Shaping a minibinder against a Bacteroides NusG-like domain

The target, a Bacteroides NusG-like N-terminal domain-containing protein, possibly just one domain of it: MILQNIKERLNETRGWYIVLTAPHKEGKTKETLENKGIITYLPTLLVRRCWREKVREIQIPVINRCIFIYATDTEVEAMKETYPILPIETAETGD

The starting binder, 64 residues long: MSIEEILEKMVKPFVRALSKVLRKFLKKMRKDKGMSEEEIEEIIKQQMENARETFKEIIKELMS

Predicted structure:
Amino acid sequence: MILQNIKERLNETRGWYIVLTAPHKEGKTKETLENKGIITYLPTLLVRRCWREKVREIQIPVINRCIFIYATDTEVEAMKETYPILPIETAETGD
Amino acid sequence: MSIEEILEKMVKPFVRALSKVLRKFLKKMRKDKGMSEEEIEEIIKQQMENARETFKEIIKELMS
Repeated sequence: MILQNIKERLNETRGWYIVLTAPHKEGKTKETLENKGIITYLPTLLVRRCWREKVREIQIPVINRCIFIYATDTEVEAMKETYPILPIETAETGD
Repeated sequence: MSIEEILEKMVKPFVRALSKVLRKFLKKMRKDKGMSEEEIEEIIKQQMENARETFKEIIKELMS
């Protein structure tokens, strides 16, 4: 179980990072990383769409191409080969 | 480690940083999308609460 793996490794030092995804792939990338045991967060808005007189409620990302992860240095290093990643503190102050 | 200790170490810093990143992004979009300052702050407030609730549930599952 993915949550069980995280529980077993709670003593490992983790930090918050931002991962840049491909456009419209935020949810899929989140799922991929969660399957690898990485703690993720994707901010979304609930929006209502009306189609053929039916109201649908869908979740859309607040920030395009961006997911947040809580990860160890080892996990981040492995992911840097696939994704642009930066510490959340850098995103707070930089561009 | 208690649930409250995990929330303080993990979640509180994230919520603070999330609000800063969201504000920066949404103000940039305000120029392009016509969003008011009031709309921006409401979105941020809701997103901070959503994050707190999400991780509160995750931590409860981890500690159960």

The binder's two helices cover target strand residues W16, T44, L45, F68 and Y70, loop residues including I39, Y41, V62 and I63, and helix residues I88, A91 and E92. All structures and binding changes here are computed, and none is confirmed by measurement. Each round mutates the best binder so far, called the template. Mutated residues are always the binder's.

Round 1. F14 nestles among target W16, Y41, F68 and I88, while Q47 hydrogen-bonds to the backbone of target T44 and touches V62. Do F14->Y and Q47->I improve, impair or maintain predicted binding?

Prediction: They likely impair it greatly. No reliable pose emerges. Burying a hydroxyl may be costly, and isoleucine's side chain cannot hydrogen-bond, but either mutation could be responsible.

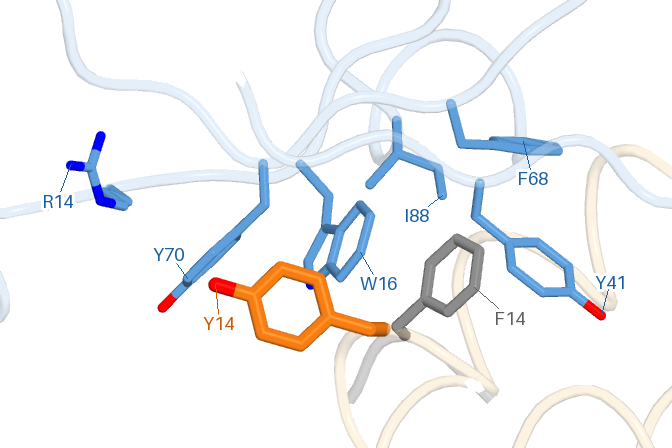
F14->Y, overlaid on the earlier pose near target W16, Y41, F68 and I88, with the old side chain gray, the new orange and the target blue. Dashes in these pictures mark polar contacts in a single prediction; the description keeps to bonds found in a majority of the models.

Round 2. K28 has no lasting target contact, and F55 rests on target W16, I39 and Y41. What affinity change is expected from K28->R and F55->M?

Prediction: An increase, making this the template. R28 stays free and M55 keeps only W16. Binder I58 now reaches target I39, and binder K20 forms a salt bridge with target E92. Flexible methionine may let the helices resettle, though its share is not isolated.

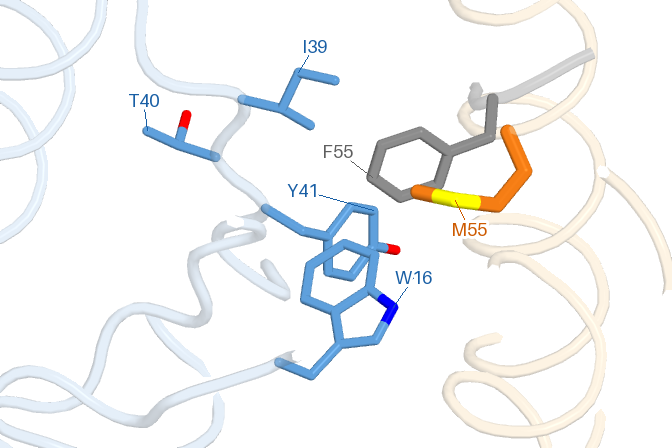
F55->M beside target W16, I39 and Y41.

Round 3. L18 lies against target F68, and T54 against target Y41. With L18->R and T54->N, would modelled binding suffer?

Prediction: Yes, severely. The binder cannot be placed with confidence. Both mutations add polarity beside aromatic rings, which plausibly prefer nonpolar partners.

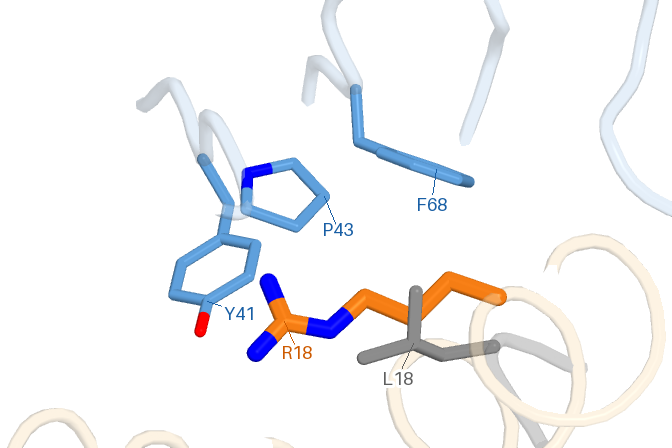
L18->R, overlaid on the earlier pose near target Y41, P43 and F68.

Round 4. F25 touches target I63, and M55 touches target W16. Is the computed effect of F25->Y and M55->F enhancing, neutral or detrimental?

Prediction: Neutral, so the template stays. Y25 keeps I63 and F55 recovers I39 and Y41, but the binder's salt bridge to target E92 disappears. Gains and losses may cancel.

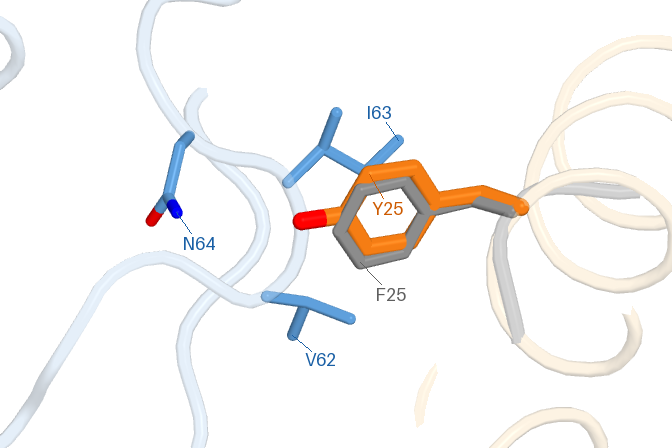
F25->Y beside target V62, I63 and N64.

Round 5. R28 has no steady partner, and I58 leans on target I39. I'm curious: do R28->K and I58->L leave the target bound more firmly in the model?

Prediction: No, less firmly. K28 grazes target D95 and L58 keeps I39, while binder K20 loses its salt bridge. Round 4 loses that bridge without harm, so it is an incomplete explanation.

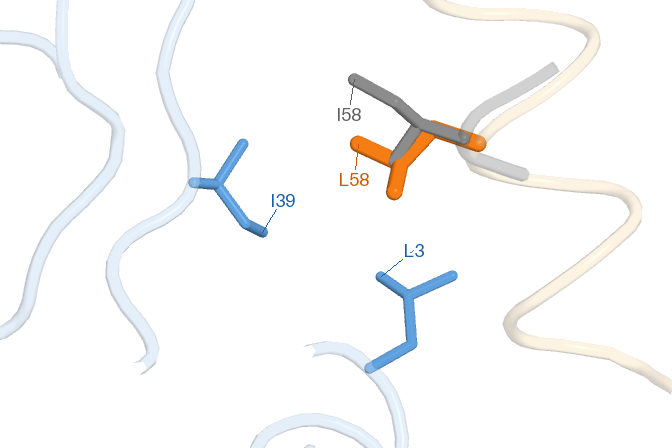
I58->L beside target L3 and I39.

Round 6. I6 makes no steady target contact, while K20 both packs and pairs its charge with target E92. May I ask whether I6->R and K20->I are bad news for predicted binding?

Prediction: No, they are good news, and this becomes the template. R6 stays free and I20 still lies against E92. Binder R16 also reaches E92, and binder P13 and F14 gain target W16 and I88, respectively. This rearranged packing may outweigh the lost salt bridge.

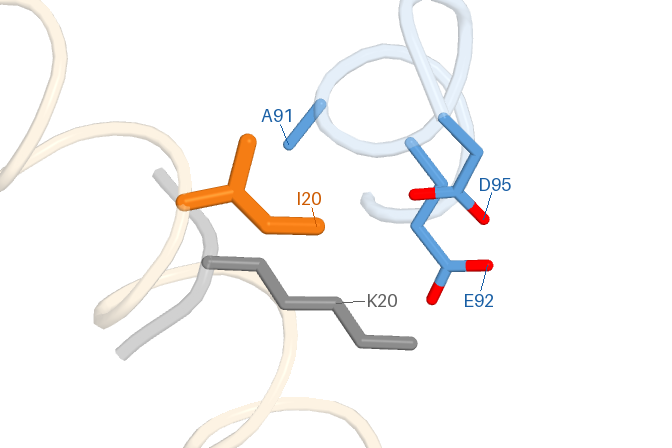
K20->I beside target A91, E92 and D95.

Round 7. L26 touches target V62. A51 sits against target Y41 and hydrogen-bonds to it through the backbone. Would you estimate that L26->K and A51->R improve, impair or maintain binding?

Prediction: They likely impair it badly. No dependable pose remains. Arginine may not fit where alanine approaches so closely, and lysine puts charge on a nonpolar patch.

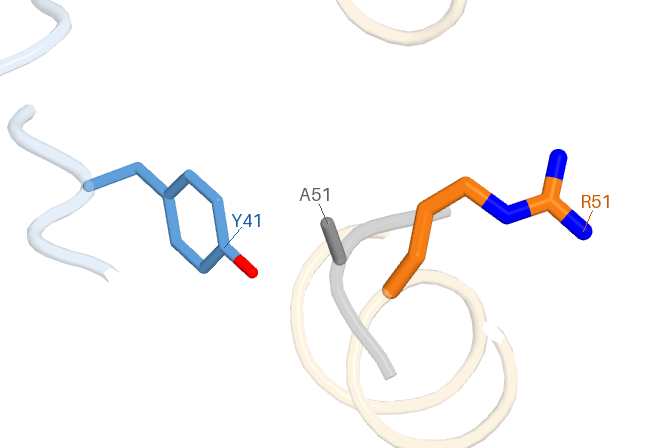
A51->R beside target Y41.

Round 8. A17 touches target I88, and L62 touches target I39. What is the expected affinity change with A17->F and L62->D?

Prediction: A decrease. F17 spreads across target I18, F68, I88 and A91, and D62 adds a salt bridge to target R14. However, binder P13, F14 and I20 each lose a contact, suggesting that the new ring crowds its neighbours.

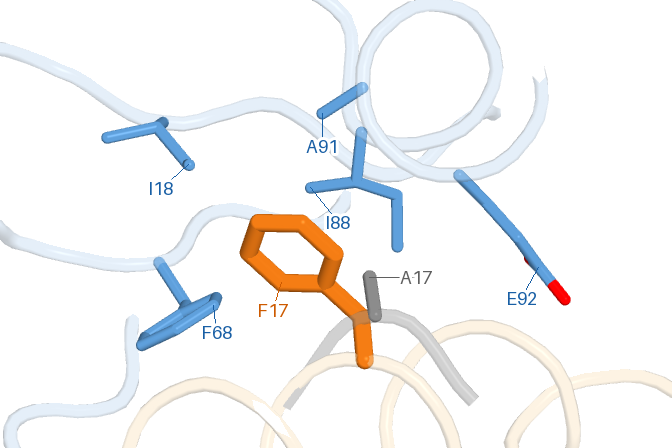
A17->F among target I18, F68, I88, A91 and E92.

Round 9. M29 has no lasting target contact, and Q47 hydrogen-bonds to the backbone of target T44. If M29->L and Q47->Y were made, would predicted binding suffer?

Prediction: Yes, heavily. L29 stays free. Y47 keeps the bond, adds one to target Y41 and packs against T44 and L45. Yet the binder's first helix loses contacts with target I63, I88 and E92, so local gains may come at the other helix's expense.

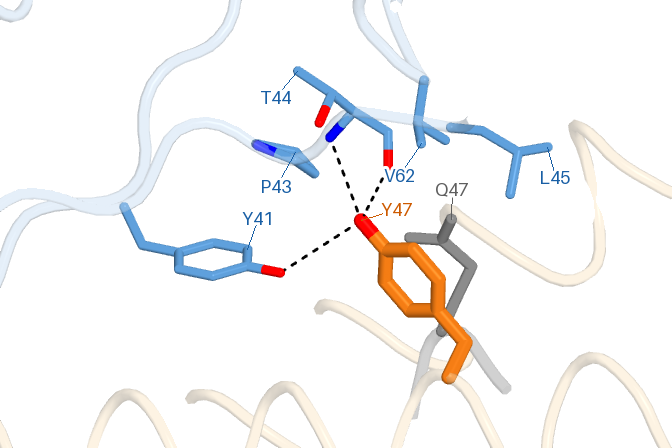
Q47->Y beside target Y41, T44 and L45.

Round 10. V11 rests on target W16, and F25 on target I63 and N64. How would you classify V11->K and F25->Y for computed affinity: enhancing, neutral or detrimental?

Prediction: Strongly detrimental. K11 leaves W16, while Y25 packs against target V62 and I63 and hydrogen-bonds to N64. Since Y25 appears in the neutral round 4, suspicion falls on the lysine, without proof.

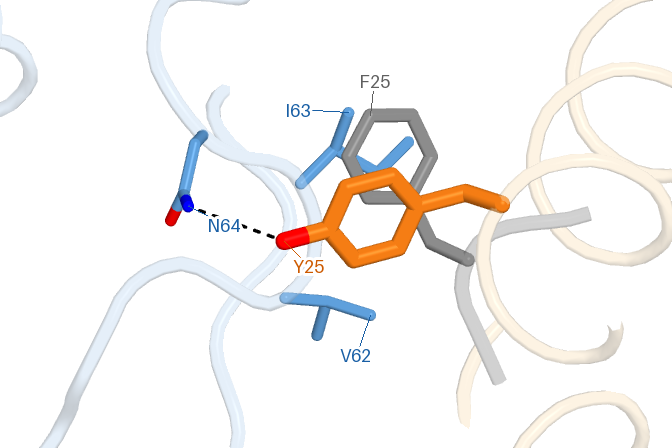
F25->Y near target V62, I63 and N64.

Round 11. V11 touches target W16, and M55 now spans target W16, I39 and Y41. In your view, do V11->I and M55->Q hold the target more firmly in the model?

Prediction: No, far less firmly. The pose becomes uncertain. Glutamine resembles methionine in size, so its polarity is a plausible problem, though the larger I11 could also crowd W16.

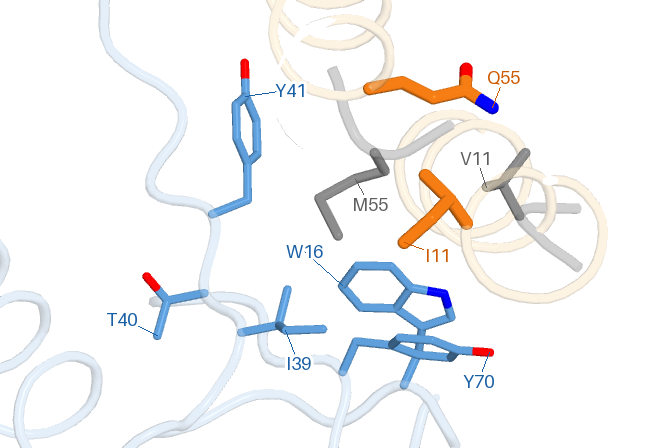
M55->Q and V11->I around target W16, I39, Y41 and Y70.

Round 12. F25 covers target I63 and N64, and Q47 bonds to the backbone of target T44. Are F25->E and Q47->A bad news for predicted binding?

Prediction: Yes, very bad news. No convincing pose is found. Glutamate brings charge to a greasy contact and alanine removes a hydrogen bond, and either could matter.

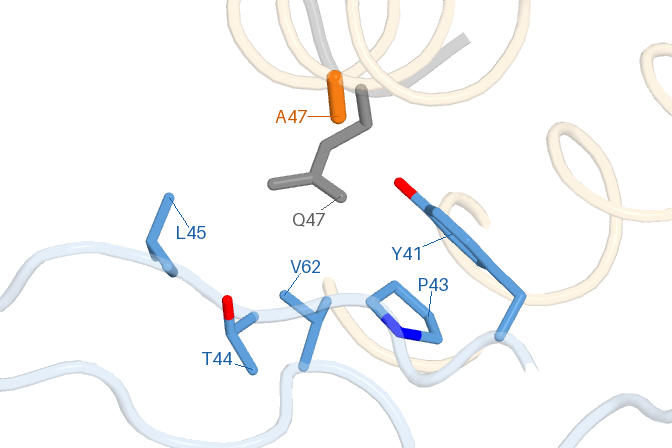
Q47->A, overlaid on the earlier pose near target T44, L45 and V62.

Round 13. F25 contacts target I63 and N64, and T54 contacts target Y41. Do F25->L and T54->L improve, impair or maintain modelled binding?

Prediction: They likely impair it sharply. L25 keeps I63 and L54 keeps Y41, but the binder shifts and its A51 loses the backbone bond to Y41. The bulkier L54 may push the helix away.

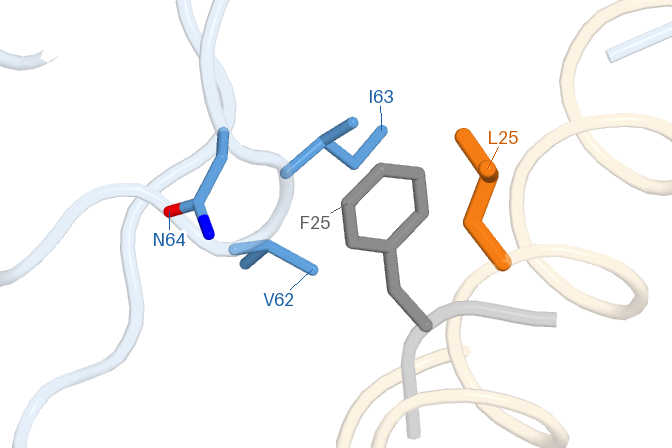
F25->L beside target V62, I63 and N64.

Round 14. F25 lies on target I63 and N64, with L26 on target V62. What affinity change is expected from F25->L and L26->Y?

Prediction: A large decrease. L25 only brushes V62, and Y26 finds no steady partner. The loosened grip on this loop is the likely cause.

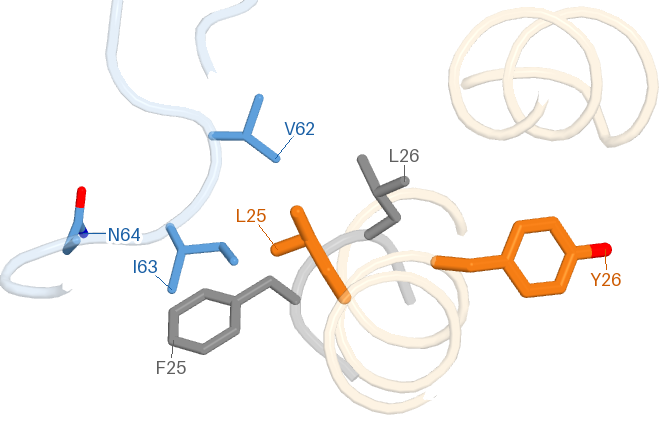
F25->L and L26->Y near target V62, I63 and N64.

Round 15. F25 meets target I63 and N64, while binder M63 has no steady target contact. With F25->V and M63->L, would predicted binding suffer?

Prediction: No, it would improve, giving a new template. V25 keeps only target I63, and binder L63 stays free. A ring at position 25 seems dispensable, but the contacts do not explain the gain.

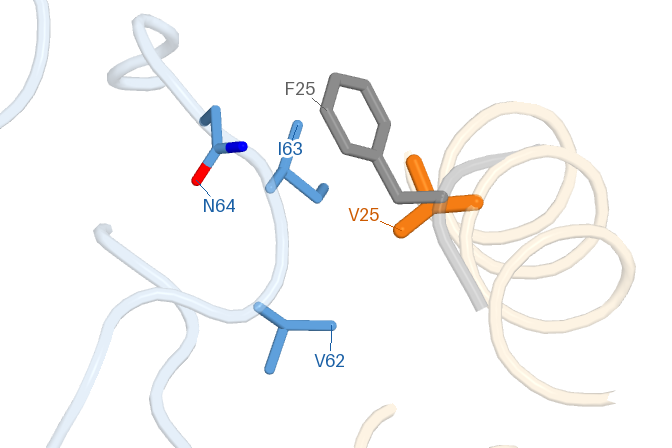
F25->V beside target V62, I63 and N64.

Round 16. I3 has no lasting target contact, and N50 hydrogen-bonds to target Y41. Are I3->L and N50->K enhancing, neutral or detrimental for computed affinity?

Prediction: Neutral, and the template is unchanged. L3 stays free and K50 merely skims target Y41 and T44, suggesting that the lost bond contributes little.

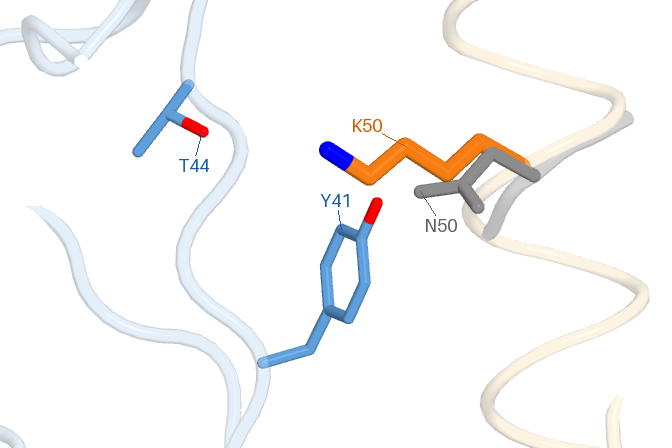
N50->K beside target Y41 and T44.

Round 17. K31 has no steady partner, and I43 just brushes target L45. Do you think K31->R and I43->M leave the target bound more firmly in the model?

Prediction: No, about as firmly, so neither is kept. R31 stays free, M43 settles against L45, and binder V25 gains target V62. These additions may be too peripheral to matter.

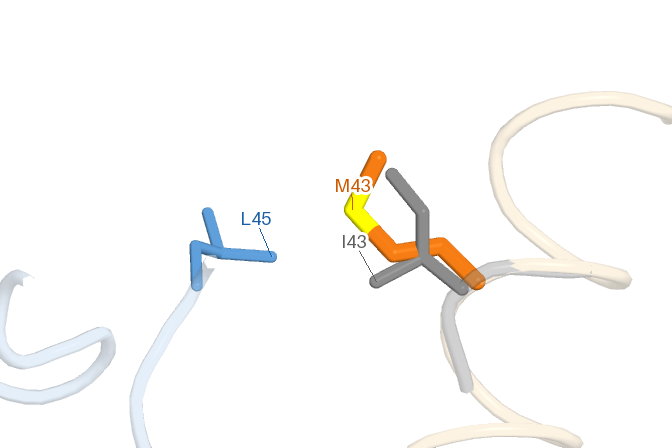
I43->M beside target L45.

The best design comes from round 15 and carries I6->R, K20->I, F25->V, K28->R, F55->M and M63->L. It is predicted to bind far better than the start, with a confidently modelled interface.

Its sequence: MSIEERLEKMVKPFVRALSIVLRKVLKRMRKDKGMSEEEIEEIIKQQMENARETMKEIIKELLS

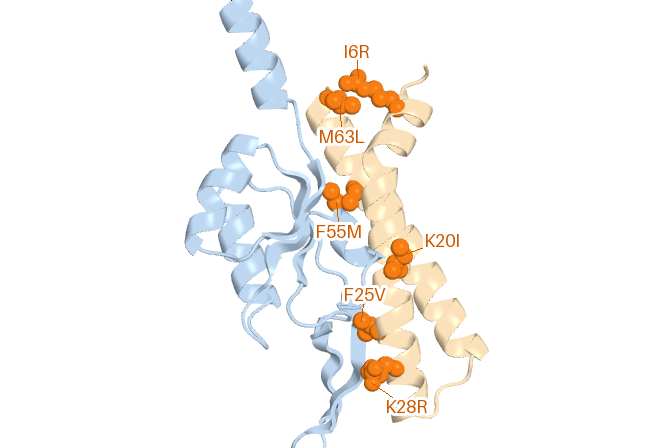
The final complex, with the target pale blue, the binder pale orange and side chains that differ from the start as orange spheres.

Since the mutations come in pairs, lessons about single positions remain inferences. The predictions favor a nonpolar centre, with binder F14, L18 and M55 covering target W16, Y41 and F68. Phenylalanine also appears acceptable at 55. They favor small residues at binder 17 and 51, threonine at 54, and aliphatic side chains at 21, 22, 25 and 26 against target V62 and I63. Toward the edges, they favor binder Q47 bonding to the backbone of target T44, and binder R16 and I20 meeting target E92.

The predictions argue against charged or more polar replacements at binder 11, 14, 18, 26 and 55, and against extra bulk at 17, 47, 51 and 54, even where it adds contacts. They favor side chains that fit while leaving both helices seated on the target.